Biochemist: The target is a CARD domain-containing protein from the Microgenomates group.

Target sequence: MTDKAKAKAIVTLENLRLVESEIFRVASRHGVKSVDELDNLITKGKLSEDKVGEDLFRLDHLISEKDRLEKELKKLSVKKSYAWKSLQDLL

Starting minibinder: SPKEDIKTLNQLAEILEKAVEEHPDDPEKLVEVAKFVAKILQKILKKALKSHSPESDQAFIMVYQLKFFLQFLATFIGKDPDEFMKEIEGD

Predicted structure:
Amino acid sequence: MTDKAKAKAIVTLENLRLVESEIFRVASRHGVKSVDELDNLITKGKLSEDKVGEDLFRLDHLISEKDRLEKELKKLSVKKSYAWKSLQDLL
Amino acid sequence: SPKEDIKTLNQLAEILEKAVEEHPDDPEKLVEVAKFVAKILQKILKKALKSHSPESDQAFIMVYQLKFFLQFLATFIGKDPDEFMKEIEGD
Repeated sequence: MTDKAKAKAIVTLENLRLVESEIFRVASRHGVKSVDELDNLITKGKLSEDKVGEDLFRLDHLISEKDRLEKELKKLSVKKSYAWKSLQDLL
Repeated sequence: SPKEDIKTLNQLAEILEKAVEEHPDDPEKLVEVAKFVAKILQKILKKALKSHSPESDQAFIMVYQLKFFLQFLATFIGKDPDEFMKEIEGD
């Protein structure tokens, strides 16, 4: 891996970490730990779209950004979190 | 050396795995183990950024994969990921 590619990978990984942290923070405002849980509460009628308001648009934007950054990591042949499959299974 | 750092990174992954398996309900213990891991990750990352070998590239990627696990550990124990990462990577 070249020095330029390493620098790009670091920036991409740090941006991805920040985006995932913000996704968690937005979800936590609504008492859940993930976007899937938030969507489930809305679908079941336990949380109105009025109450989530702007956070729903913010989550859509953050998820789109997450997907873009993950695609950038794939282009660099960098995987986010699979090197230790046992660790992934524990969480 | 980068080869030794890779061995250390695998050992850190095992330490984290055992901590989660043995102390799933002990967030203070998990924070303690995470602080230990984070200190070593910072040292390995600095070395990997200065090297130009396939092993240093692998070590650099492994550092970030463990940082992602540490961030997920924060959500597992109900802590804010940014505050958690600042705490374990502190002065």

Structural biologist: All structures and outcomes here are computed predictions, not measurements.

Biochemist: Does Asp57Lys in the binder reduce its hold on the target?

Structural biologist: Yes, the predicted hold is reduced. Asp57, in helix 3, hydrogen-bonds to the target's Met1 backbone and forms a salt bridge with its Lys6. The variant cannot be placed reliably, perhaps because those contacts are disrupted and like charges meet.

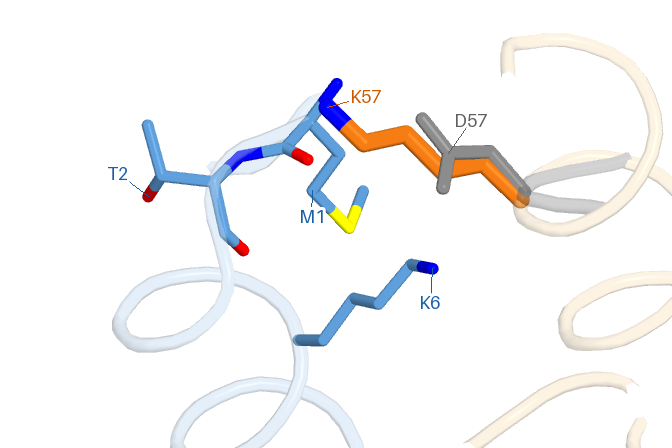
Asp57Lys overlaid on the parent's pose, with the old side chain gray, the new one orange, and target Met1, Thr2 and Lys6 blue. In every panel, a dashed line is a polar contact in that particular model; the text counts only contacts that most of the models share.

Biochemist: What happens to binding with Phe69Ala?

Structural biologist: Predicted binding decreases. Phe69, in helix 3, rests against target Leu87 and Leu91. Alanine is probably too small to cover these leucines, and no dependable pose emerges.

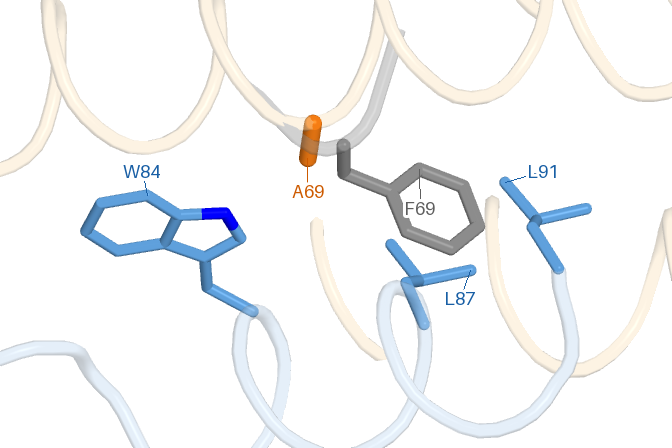
Phe69Ala beside target Trp84, Leu87 and Leu91.

Biochemist: Is Leu16Gln an upgrade or a downgrade?

Structural biologist: Neither; a sideways move in the model. Leu16, in helix 1, only grazes target Leu87, and glutamine finds no lasting partner. The binder shifts, gaining some contacts and losing others.

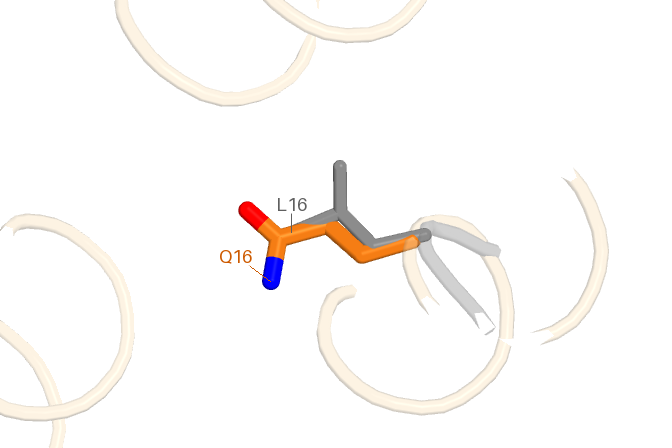
Leu16Gln, with the old binder overlaid on the new pose and no target residue close enough to draw.

Biochemist: How does Asp57Ala bind compared with the parent sequence?

Structural biologist: It is predicted to bind more weakly, with no reliable pose. Alanine adds no positive charge, so losing aspartate's contacts with target Met1 and Lys6 seems costly even without repulsion.

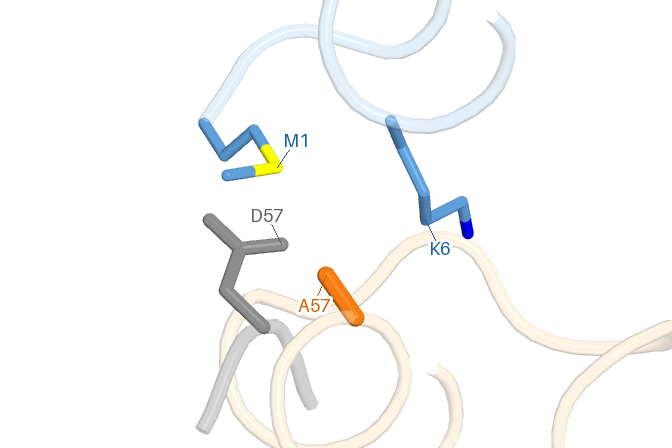
Asp57Ala beside target Met1 and Lys6.

Biochemist: Does Tyr64Ile tend to improve or spoil binding?

Structural biologist: It improves predicted binding greatly, and this design becomes the parent sequence. In helix 3, isoleucine keeps tyrosine's packing against target Ile10 and Leu13 but gives up Glu14, including a hydrogen bond. The pose shifts, bringing binder Leu49, Ile61 and Lys67 against target Lys6, Met1 and Leu13, respectively. A compact hydrophobic side chain may let the helices settle together better.

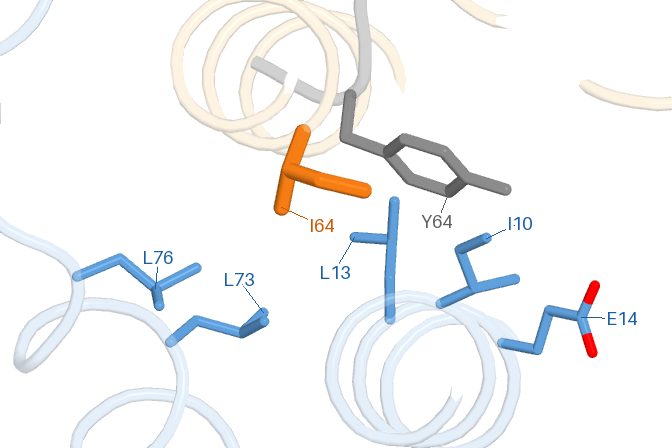
Tyr64Ile among target Ile10, Leu13, Glu14, Leu73 and Leu76.

Biochemist: If the binder carried Asn10Tyr, Thr75Lys and Pro81Tyr, would binding get stronger?

Structural biologist: No, it is expected to weaken instead. Binder position 10, in helix 1, loses its hydrogen bond to target Ser81, and binder position 81, in helix 4, loses target Phe24. Neither side chain at 75 makes steady contact. Both losses could matter, but neither is isolated.

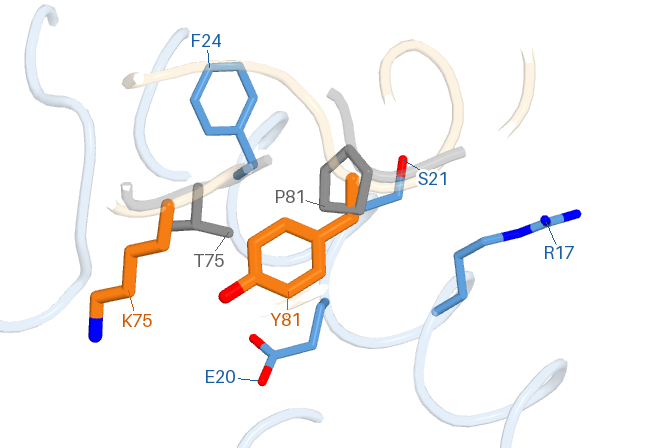
Pro81Tyr and Thr75Lys with target Arg17, Glu20, Ser21 and Phe24.

Biochemist: Does Phe68Lys loosen the binder's hold?

Structural biologist: No, the modelled hold is about the same. In helix 3, lysine still lies against target Leu16 and Leu73, trades Lys74 for Leu13, and forms a salt bridge with Glu70. That may offset losing the ring. The parent sequence keeps phenylalanine.

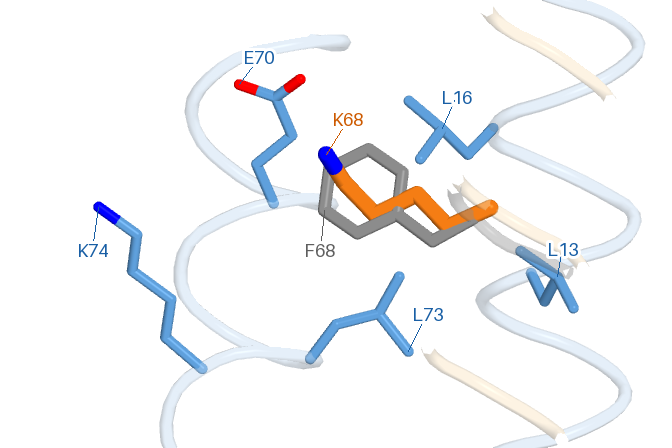
Phe68Lys among target Leu13, Leu16, Glu70, Leu73 and Lys74.

Biochemist: What happens with Gln65Glu, Leu66Phe and Asp82Pro together?

Structural biologist: Computed binding decreases. In helix 3, binder position 65 leaves target Trp84 for Val78 and Lys79, while 66 stays against that tryptophan. In helix 4, proline removes a salt bridge to target Arg17, and binder Glu89 loses its own. These polar losses may contribute, though the mutations cannot be judged separately.

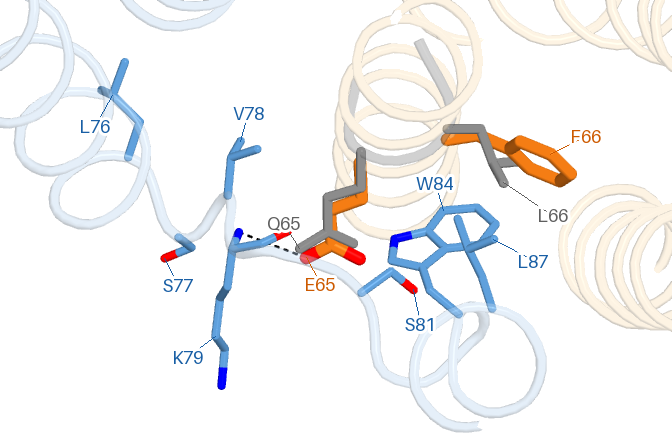
Gln65Glu and Leu66Phe near target Val78, Lys79, Trp84 and Leu87.

Biochemist: Is His52Leu with Asp80Thr and Asp82Gln an upgrade or a downgrade?

Structural biologist: A large predicted downgrade, with no trustworthy pose. In the parent's loops, His52 hydrogen-bonds to target Asp3 and Asp80 pairs with target Arg25, while Asp82 in helix 4 pairs with target Arg17. Removing both acids opposite these arginines is a plausible cause, but the histidine's loss could contribute.

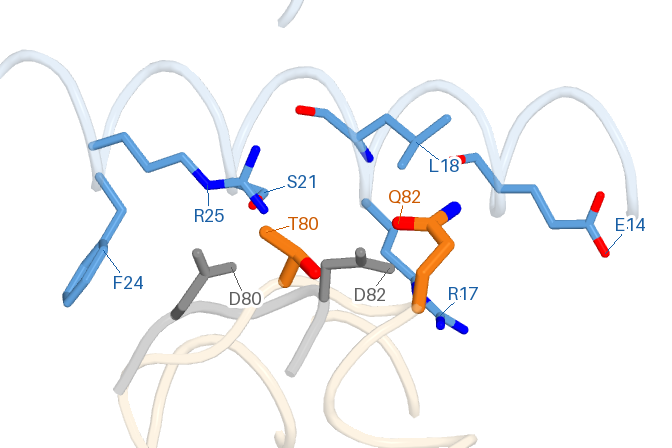
Asp82Gln and Asp80Thr overlaid on the parent's pose, near target Arg17, Ser21, Phe24 and Arg25.

Biochemist: Describe how Leu49Phe, Ser51Met and Lys79Ser together compare with the parent sequence.

Structural biologist: Predicted binding is much the same. Phe49, in helix 2, still covers target Lys6 and Ile10. Loop position 51 bonds to that lysine through its backbone, which probably makes the side chain replaceable, and loop position 79 only brushes target Phe24 either way.

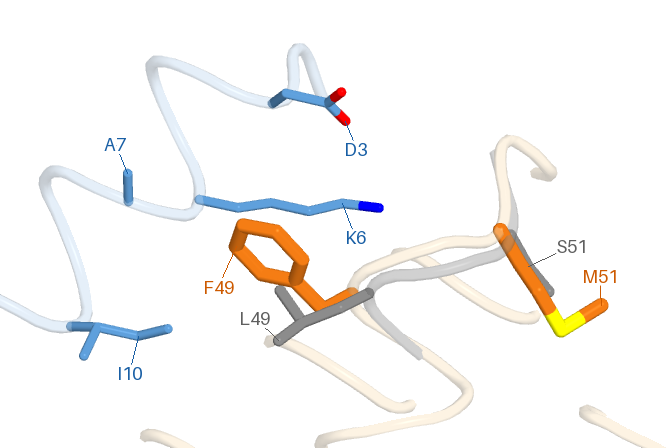
Leu49Phe and Ser51Met beside target Asp3, Lys6, Ala7 and Ile10.

Biochemist: Do Phe68Lys, Gln71Ile and Asp91Gln together improve or spoil binding?

Structural biologist: They improve predicted binding, and all enter the parent sequence. Lys68 pairs with target Glu70. Ile71, in helix 3, keeps target Leu13 and Arg17 and adds Glu20, while the terminal Gln91 just skims that arginine. Target Trp84 and Leu90 also gain contacts. Since Phe68Lys alone is neutral, the gain presumably needs at least one companion mutation; isoleucine may suit the nonpolar stems of those charged residues.

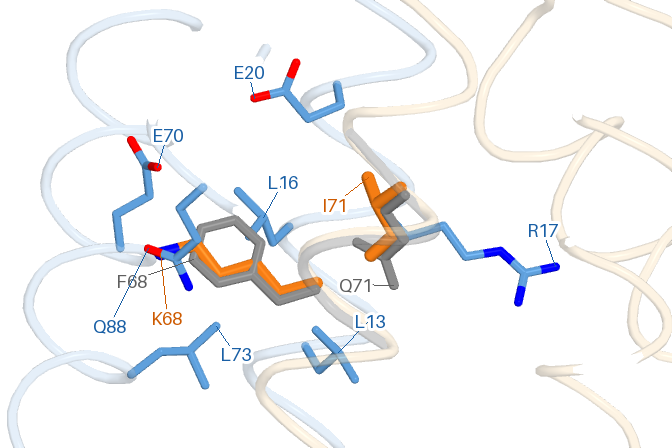
Phe68Lys and Gln71Ile near target Leu13, Arg17, Glu20 and Glu70.

Biochemist: Would Gln58Met make binding stronger?

Structural biologist: No, predicted binding stays about the same. Gln58, in helix 3, has no consistent partner, whereas methionine reaches target Tyr82. Binder Lys68 loses its salt bridge, however, and the changes may be minor or cancel out.

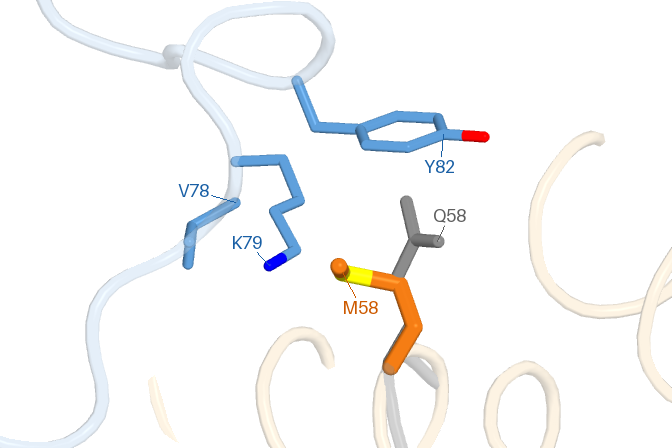
Gln58Met beside target Val78, Lys79 and Tyr82.

Biochemist: Do Phe72Leu, Lys79His and Asp80Pro reduce the hold?

Structural biologist: No, the computed hold is essentially unaffected. Leu72, in helix 3, gives up most of the ring's packing against target Glu20, Lys66 and Glu70, and binder position 79 stays peripheral. Pro80 keeps target Phe24 but loses Ser21 and Arg25. Binder Asp82 switches to those partners from target Arg17, possibly compensating.

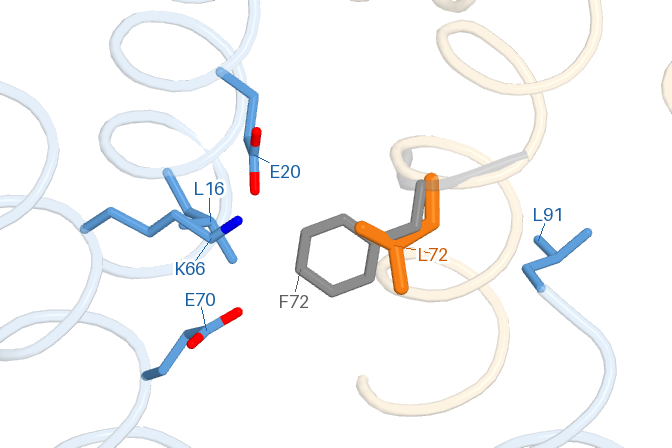
Phe72Leu among target Leu16, Glu20, Lys66, Glu70 and Leu91.

Biochemist: Suppose Leu49Asn is introduced. What happens?

Structural biologist: Modelled binding stays put. Asparagine only glances off target Lys6 and Ile10, where leucine sits closely, while helix 3 gains contacts with target Leu13 and Leu73. Close packing from this helix 2 position appears dispensable.

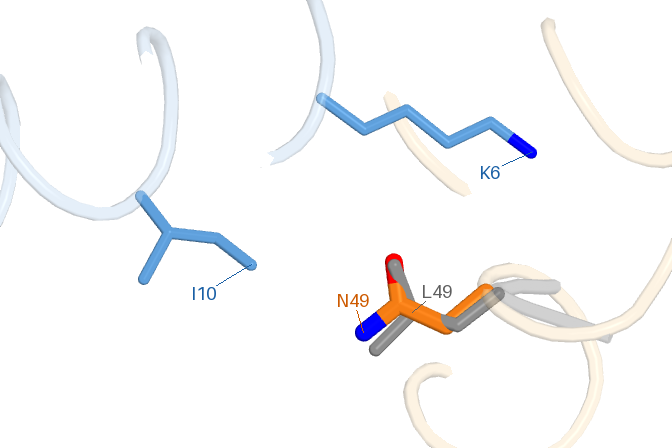
Leu49Asn beside target Lys6 and Ile10.

Biochemist: Is Met62Gln an upgrade or a downgrade?

Structural biologist: Neither, by prediction. Both side chains reach from helix 3 to target Trp84, so similar length may be enough despite the added polarity.

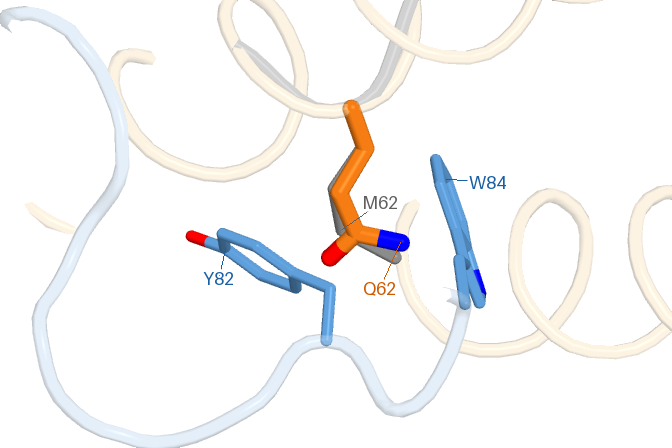
Met62Gln beside target Tyr82 and Trp84.

Biochemist: How does His52Asp compare with the parent sequence?

Structural biologist: It is expected to bind about equally well. In this parent, the loop histidine hardly reaches target Asp3, and aspartate only brushes target Met1, so there seems little to lose.

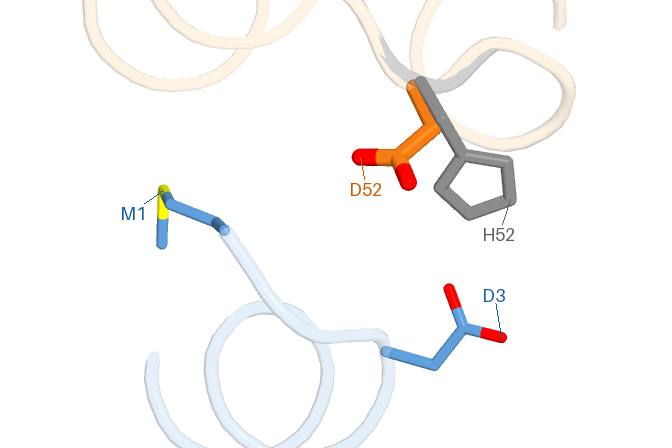
His52Asp near target Met1 and Asp3.

Biochemist: Do Leu9Phe, Glu17Ala and Ile64Phe improve or spoil binding?

Structural biologist: They spoil predicted binding. Phe64 touches more of the target, adding Ala9, Leu13, Leu73 and Leu76 to Ile10. But in helix 1, position 9 loses target Trp84, and Ala17 scarcely reaches target Leu87 and Leu90. Loosening that helix may outweigh the added packing, or the ring may fit poorly; this design cannot distinguish them.

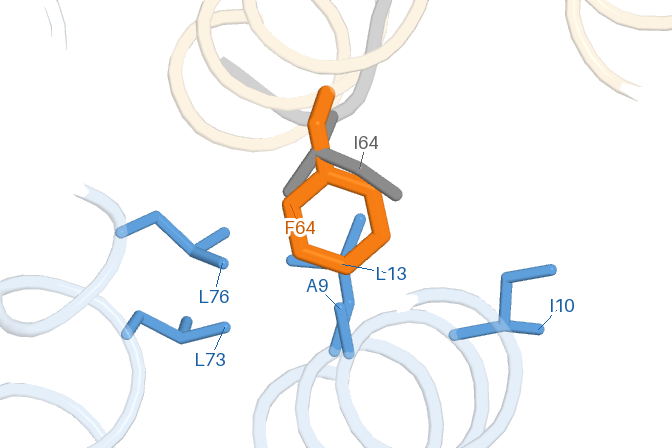
Ile64Phe among target Ala9, Ile10, Leu13, Leu73 and Leu76.

Biochemist: With Leu49Thr, Asp57Gln and Phe69Met, would binding get stronger?

Structural biologist: No, it is predicted to stay about the same. Thr49 trades packing for a backbone hydrogen bond to target Lys6. Gln57 loses the salt bridge but still bonds to target Met1, and Met69 keeps target Leu87 while exchanging Leu91 for Gln88. Unlike alanine, glutamine and methionine seem to preserve enough of the original roles, at least in this background.

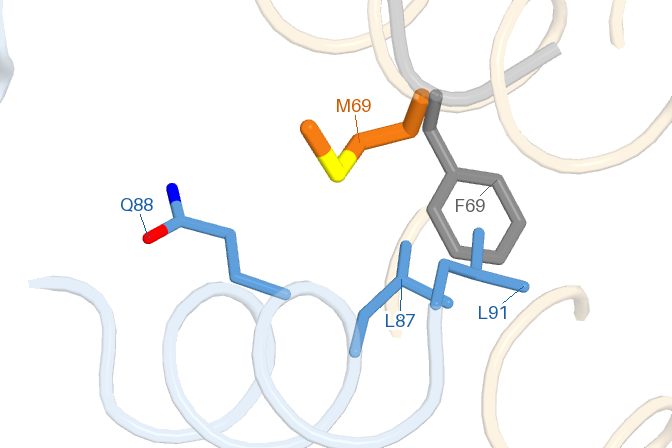
Phe69Met beside target Leu87, Gln88 and Leu91.

Biochemist: Which design ranks highest overall?

Structural biologist: The one carrying Tyr64Ile, Phe68Lys, Gln71Ile and Asp91Gln. It has a confidently modelled interface and is predicted to bind far better than the start.

Its sequence: SPKEDIKTLNQLAEILEKAVEEHPDDPEKLVEVAKFVAKILQKILKKALKSHSPESDQAFIMVIQLKKFLIFLATFIGKDPDEFMKEIEGQ

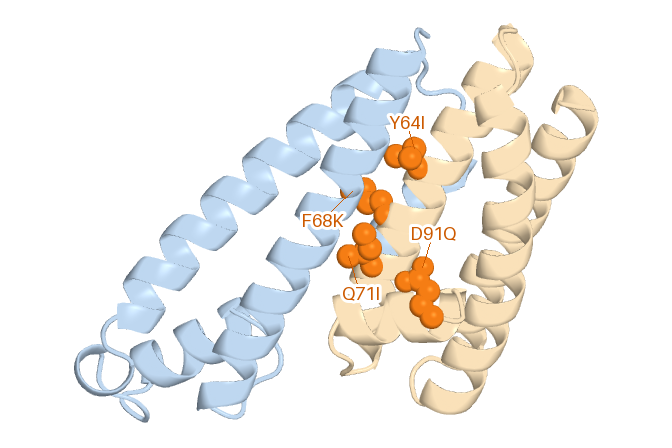
The whole final complex, target pale blue and binder pale orange, with side chains that differ from the start as orange spheres.

Biochemist: What does this target want from a binder?

Structural biologist: The predictions favor a largely hydrophobic face on helix 3. The clearest preference is isoleucine over tyrosine at 64, against target Ile10. Position 69 suits a sizeable nonpolar side chain against target Leu87, and 57 suits one that can hydrogen-bond to the target's Met1 backbone. Isoleucine at 71 is supported only in combination.

Around that face, the predictions favor keeping helix 1 against target Trp84 and Leu90, and an acid around binder positions 80 and 82 facing target Arg17 or Arg25, though both inferences rest on combined mutations. Binder positions 49, 52, 58, 62 and 68 appear more forgiving.

They argue against alanine at 57 or 69, lysine at 57, and removing the acids at 80 and 82 together. An added contact alone does not ensure better predicted binding.